Our target was a MarR family transcriptional regulator from Natronoarchaeaceae: MQDDRIALGLDLLRSLEHDELSVADAVDRLETVSTHPAVTREILDTAEKRGIIERKDGIIRPKHSEFVSYESQVVQKDGEFECQRCGAGLSTGHFIKYDAGELGPFGSSCIRKVTGRD

Our starting binder was this nanobody: QVQLQESGGGLVQAGGSLRLSCAASGTTISDYPLGWYRQAPGKEREFVATIGLRGSAYYADSVKGRFTISRDNAKNTVYLQMNSLKPEDTAVYYCAVDDFSRPSDDEGYRYWGQGTQVTVSS

In silico complex, binder last:
Amino acid sequence: MQDDRIALGLDLLRSLEHDELSVADAVDRLETVSTHPAVTREILDTAEKRGIIERKDGIIRPKHSEFVSYESQVVQKDGEFECQRCGAGLSTGHFIKYDAGELGPFGSSCIRKVTGRD
Amino acid sequence: QVQLQESGGGLVQAGGSLRLSCAASGTTISDYPLGWYRQAPGKEREFVATIGLRGSAYYADSVKGRFTISRDNAKNTVYLQMNSLKPEDTAVYYCAVDDFSRPSDDEGYRYWGQGTQVTVSS
């Protein structure tokens, strides 16, 4: 479990559009980066230390507004994919390009959930 | 107050199978990743398996292909199916729930069950 996954998780948290979300919902999104709980914990701890999030009473409040630009940061690829969040079969995958790397593929509804765009 | 209660341990011959259960109360497990850990006599507690909110599983190399973690959110229970058991699997098995609302240096970040003994005879 390496710095790449930590950095990717931090990028995901910097880009969240939620005003706030439960810790469970934050973990749900971070599971698209890694399902290893030690990695998830390190991402959340590091994000809190760096002021990327605030964590209080089971609520996560993102403190950055580096939102994903769907026009410039989301790449669609045709093919046969399984959604990184829900496991559903996809004929088109959406990939998010963060500074630390690429995350995906996602279906259209799951990419909205991961980024916090209803 | 989160409480975890393991069951299903026992004595089994090598090559046999056991299914462990962990019933949770005081929390809804659907909101948390869940894990199994084990501790053999004279050894430190070691990771066995985890399962995420949507059922993605991760395993220690020593148990891959033999153990399967699963969860039943309706019963608030996590399971560990253990097949092809070896004497090296002998340990007390614990289930655990991490409180991700707490940083990792907080002693209360993880809740443990009481443990259930698994003994594999040759």

The site lay mostly on target helices, offering nonpolar Val27, Pro37 and Leu44, acidic Asp28, Glu31, Asp45 and Glu48, and basic Arg41. The target's Thr35, His36 and Arg85 contributed from loops, and Arg55 from a strand.

Nothing here was measured: the structures were predicted, and each effect on binding was a model's judgment of the interface. Numbering ran sequentially along each chain, following no antibody scheme. Each trial began from the best design so far, the template.

## Trial 1

Y58M, in CDR2, was predicted to be advantageous and gave the new template. Methionine lay against the target's His36 just as tyrosine had, so the contacts left the gain unexplained.

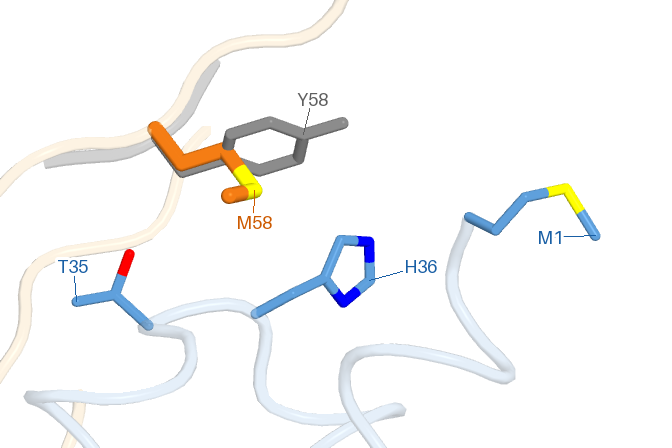
Y58M near target Thr35 and His36, with the old side chain gray, the new one orange and target residues blue. Here and below, any dashes link polar atoms that lie close in one sampled model; a bond that most other predictions lack is treated as absent in the text.

## Trial 2

With F100L/R102Y/P103K, in CDR3, computed binding went down sharply. Phenylalanine had nestled among the target's Val27, Pro37, Thr40, Arg41 and Leu44; leucine missed Pro37 and Thr40. The lysine reached target Asp45, but the binder's Asp98 lost its salt bridge to target Arg41. Either loss could have mattered.

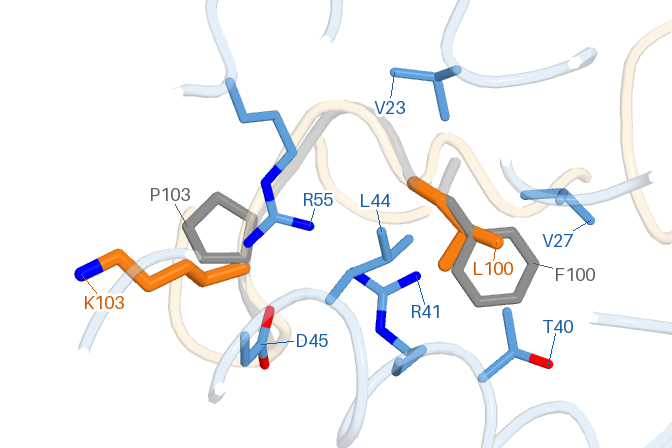
F100L/P103K with target Val27, Thr40, Arg41 and Asp45.

## Trial 3

S56G/F100L was predicted to bind worse. Glycine replaced a CDR2 serine that had only grazed the target's Thr35, while leucine gave up target Pro37 and Leu44. Poorer nonpolar packing was a plausible cause.

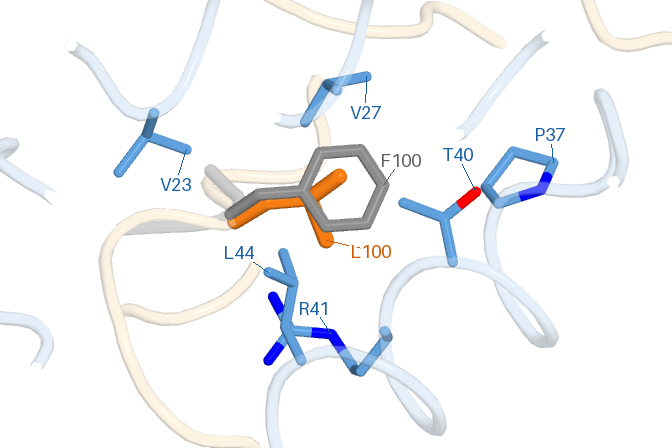
F100L among target Val27, Pro37 and Leu44.

## Trial 4

G52N/R54K/D99E/S104T was far less likely to bind, by the model, which found no reliable placement for it. In the template, the binder's Arg54 had paired with target Asp28, and its Ser104 had hydrogen-bonded to target Asp45. Even similar side chains may have fitted these spots poorly, though none could be singled out.

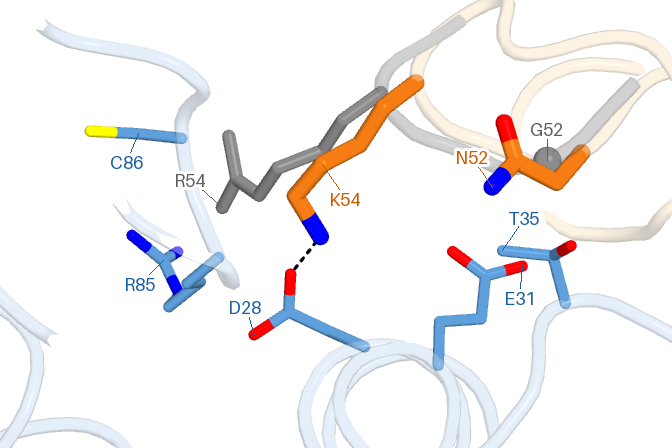
G52N/R54K near target Asp28, Glu31 and Arg85.

## Trial 5

D98Q/D99Q/F100N/S104Y was predicted to be severely damaging, and the complex's geometry became uncertain. These CDR3 replacements removed the charge paired with target Arg41, the ring covering the nonpolar patch and the small serine bonded to target Asp45. Any of them could have contributed.

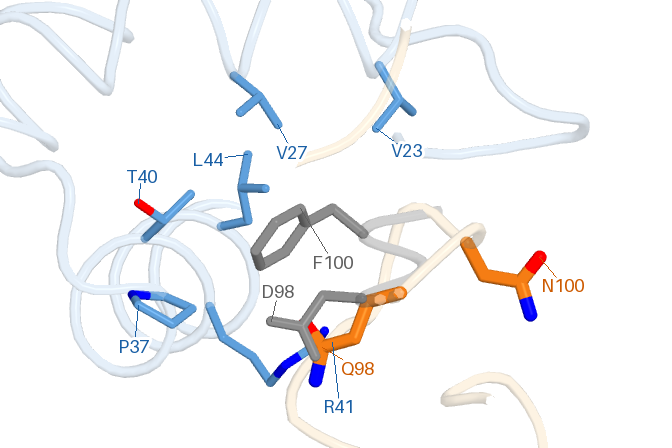
D98Q/F100N laid onto the template's pose, near target Val27, Pro37 and Arg41.

## Trial 6

With M58N/R102Y/Y109E, the modelled interface improved, and this became the template. Methionine had simply rested against the target's His36; asparagine kept that contact and added hydrogen bonds to His36 and to Thr35, including its backbone. Binder positions 102 and 109, in CDR3, lost backbone hydrogen bonds to target Arg41. An amide suited to that polar loop seemed the likeliest benefit, but it was not tested alone.

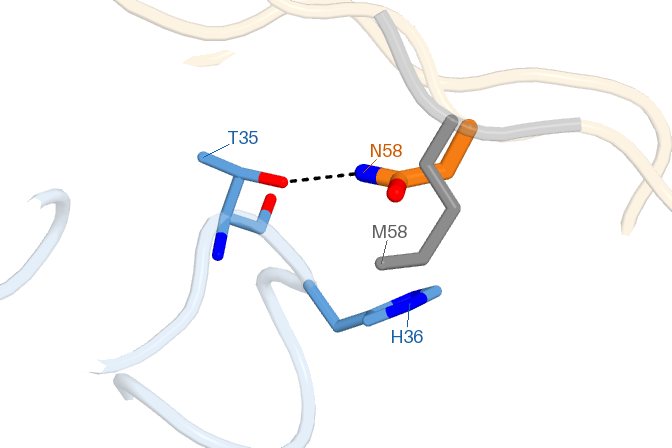
M58N beside target Thr35 and His36.

## Trial 7

L53F/R54W/F100L was predicted to bind far worse, with no dependable docking. In CDR2, Leu53 had fitted against the target's Val27, Asp28 and Glu31. Adjacent aromatic rings may have crowded that helix, and tryptophan could not supply arginine's salt bridge.

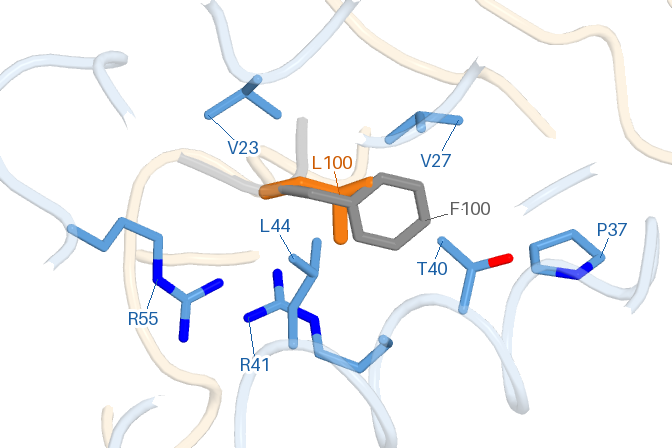
F100L with target Val27, Pro37 and Arg41.

## Trial 8

F100L alone lowered computed binding. Leucine kept the backbone hydrogen bond to target Arg55 and most of the packing, but lost target Pro37. Although the binder's Pro33 picked up that residue, the larger ring apparently filled the patch better in this template.

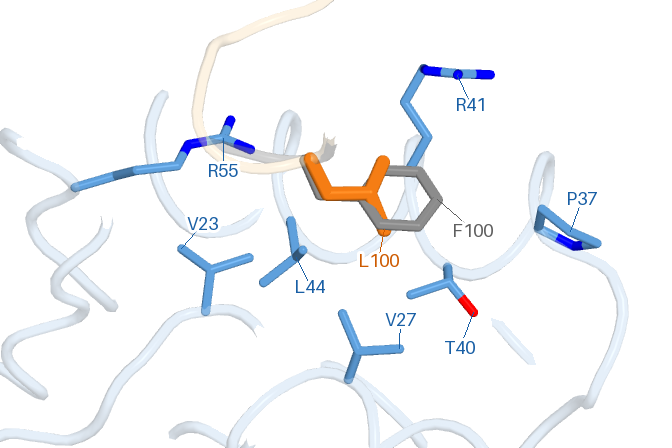
F100L amid target Pro37, Thr40, Leu44 and Arg55.

## Trial 9

L53V was predicted to be highly damaging. Valine still touched the target's Val27 and Glu31 and kept the backbone hydrogen bond to the latter, but no longer reached Asp28. That suggested a need for leucine's particular length and shape.

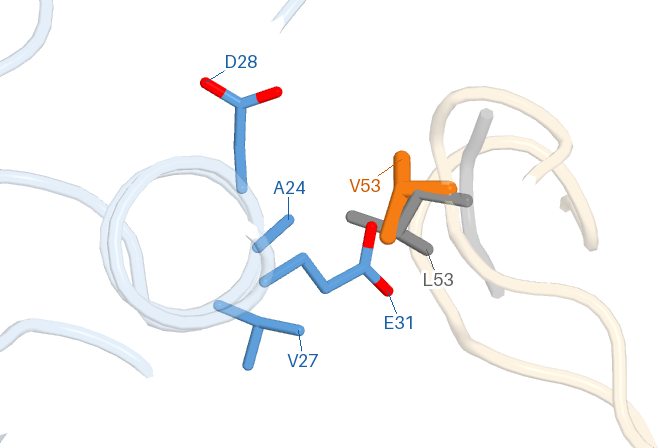
L53V facing target Val27, Asp28 and Glu31.

## Trial 10

After S56R/N58S/F100L/Y102R, the modelled interface deteriorated. The binder's Arg56 reached target Gln84, and its Arg102 recovered a backbone hydrogen bond to target Arg41. However, serine at 58 lost the target's His36 and the Thr35 backbone, while leucine lost target Pro37 and Leu44. The losses seemingly outweighed the gains.

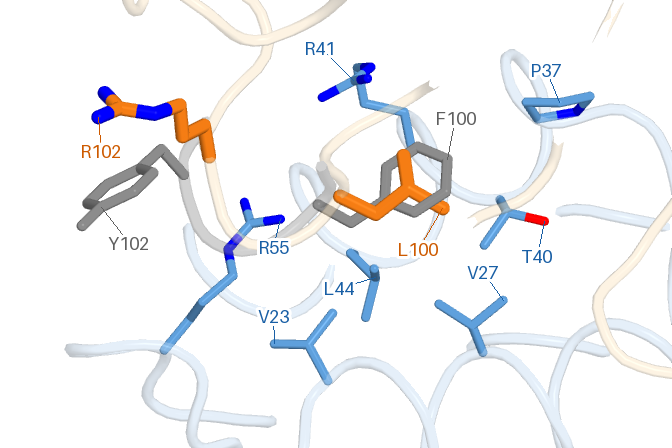
F100L/Y102R near target Pro37, Arg41 and Leu44.

## Trial 11

S56G/D98E/F100L/P103K was predicted to bind better, and the whole set was carried forward. The longer glutamate kept the salt bridge to target Arg41 and also reached target Pro37, which leucine again gave up along with Leu44. The glycine and lysine hardly met the target. Glutamate may have compensated for the missing ring, though the combination left the credit unresolved.

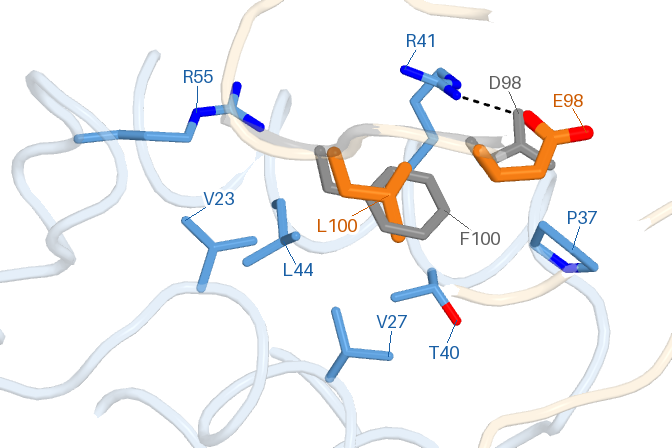
D98E/F100L with target Val27, Pro37 and Arg41.

## Trial 12

L53H sent computed binding steeply down. Histidine retained leucine's contacts with target Val27, Asp28 and Glu31, so lost contacts were no explanation. Perhaps a flat, polar ring suited this surface less than a flexible hydrocarbon.

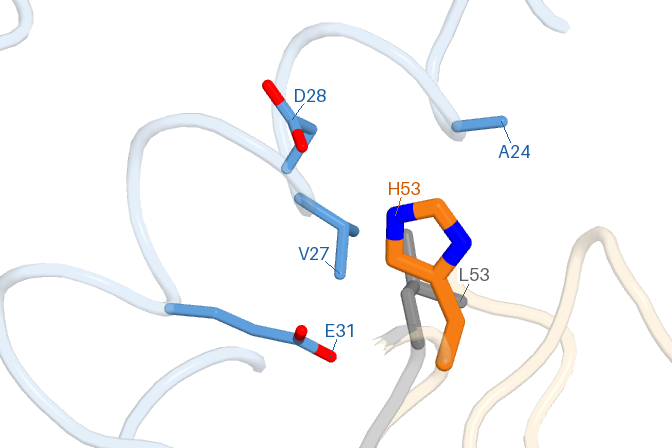
L53H beside target Val27, Asp28 and Glu31.

## Trial 13

R54A made the nanobody less likely to bind, by the model. Alanine lost the salt bridge to target Asp28, a backbone hydrogen bond to target Glu31 and packing against target Arg85. Arginine thus appeared worthwhile despite the like charge nearby.

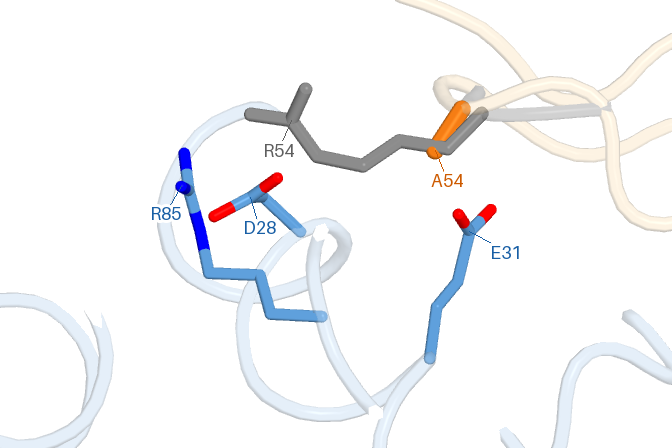
R54A with target Asp28, Glu31 and Arg85.

## Trial 14

T50M/G56S/N58M/S101Y was predicted to be strongly damaging and yielded no trustworthy arrangement. It removed the amide bonded to target Thr35 and enlarged the CDR2 threonine that had sat against target Pro37. Lost bonds and crowding were both possible causes.

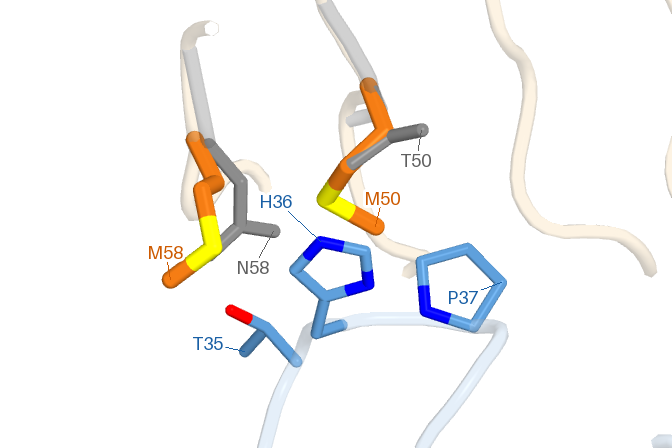
T50M/N58M laid onto the template's pose, near target Thr35, His36 and Pro37.

## Trial 15

With G56N/Y102M, computed binding fell. Asparagine met target Thr35 more closely than glycine had, and the binder's Asn58 regained a hydrogen bond to target His36. Methionine, like tyrosine, stayed peripheral. These contacts did not account for the decline.

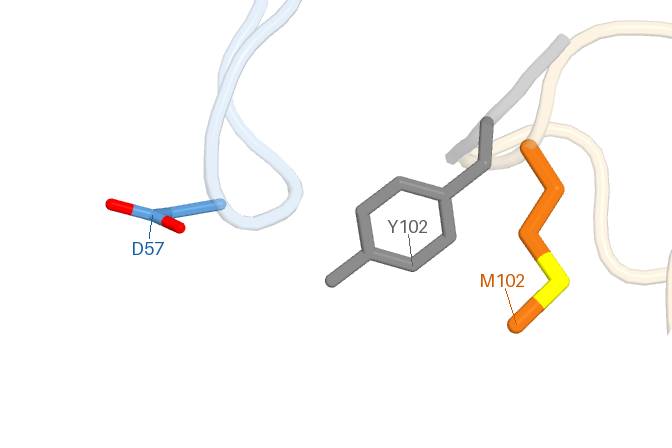
Y102M with target Asp57.

## Trial 16

P33F/L53M was predicted to bind much worse, and the model could not settle on a placement. Pro33, in the binder's CDR1, had touched target Val27 and Pro37, sharing Val27 with the binder's Leu53. A bulky ring and an unbranched chain may have spoiled that fit.

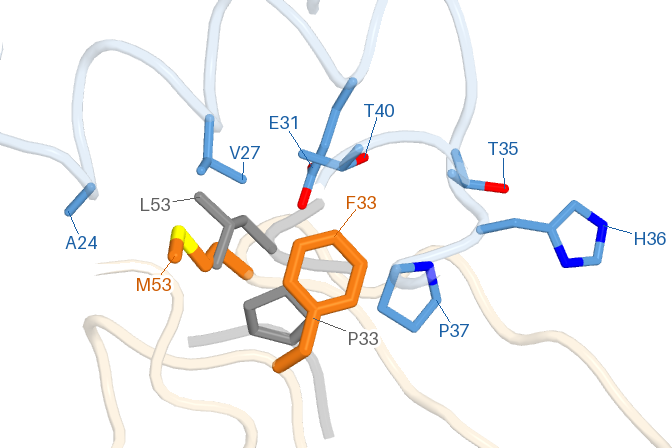
P33F/L53M near target Val27, Glu31 and Pro37.

## Trial 17

P33T/L53I/L100W/S101D made the modelled interface deteriorate greatly, leaving its contacts uncertain. Binder positions 33, 53 and 100 had all converged on target Val27, so reshaping them together probably disrupted the nonpolar core.

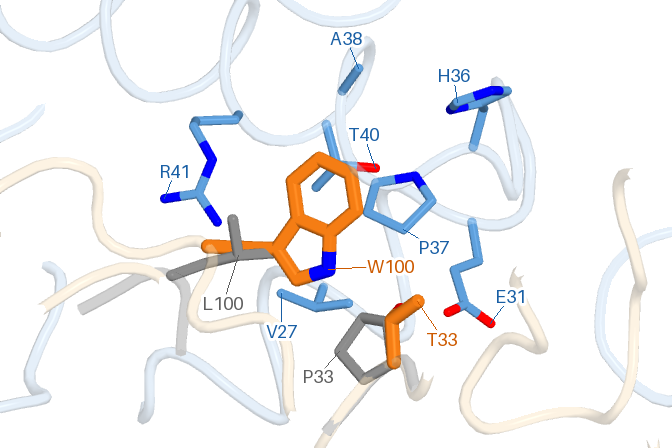
P33T/L100W laid onto the template's pose, near target Val27, Pro37 and Arg41.

## Trial 18

K103R/D105N, in CDR3, was predicted to be advantageous and was kept. Lysine had only skimmed the target's Asp45 and Glu48; arginine lay against Asp45 and formed a salt bridge with Glu48, despite target Arg55 nearby. Binder residues 99, 102 and 109 also gained backbone hydrogen bonds to target Arg41. Position 105 made no lasting contact before or after, so arginine's broad charged group was the likelier contributor, though it was never isolated.

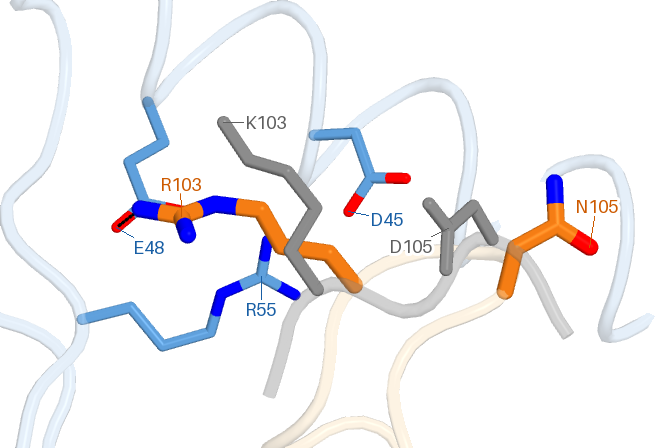
K103R/D105N with target Asp45, Glu48 and Arg55.

## The resulting design

Trial 18 gave the best design overall, predicted to bind far better than the start: QVQLQESGGGLVQAGGSLRLSCAASGTTISDYPLGWYRQAPGKEREFVATIGLRGGANYADSVKGRFTISRDNAKNTVYLQMNSLKPEDTAVYYCAVEDLSYRSNDEGERYWGQGTQVTVSS

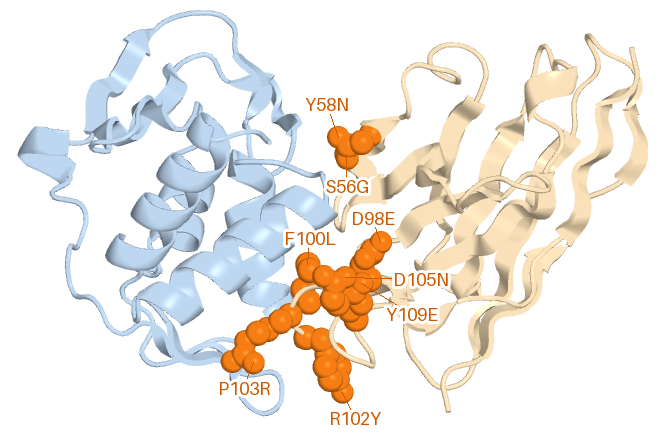
The final complex, target pale blue and binder pale orange, with side chains that differ from the start as orange spheres.

So what did this target want? The predictions favored a closely fitted nonpolar core over its Val27 and Pro37, built from the binder's Pro33, Thr50, Leu53 and residue 100. Phenylalanine beat leucine at 100 in a direct comparison; leucine entered the template only in a combination that included Glu98.

Around that core, they favored complementary polar groups: binder Arg54 for target Asp28, binder Asn58 for target Thr35 and His36, an acid at 98 for target Arg41, and binder Arg103 and Ser104 for target Glu48 and Asp45. Of these, only Arg54 was tested alone.

They argued against shortening the binder's Leu53 or making it polar, stripping Arg54 of its side chain and, less certainly, adding bulk at 33 or 50 or reshaping several core positions at once.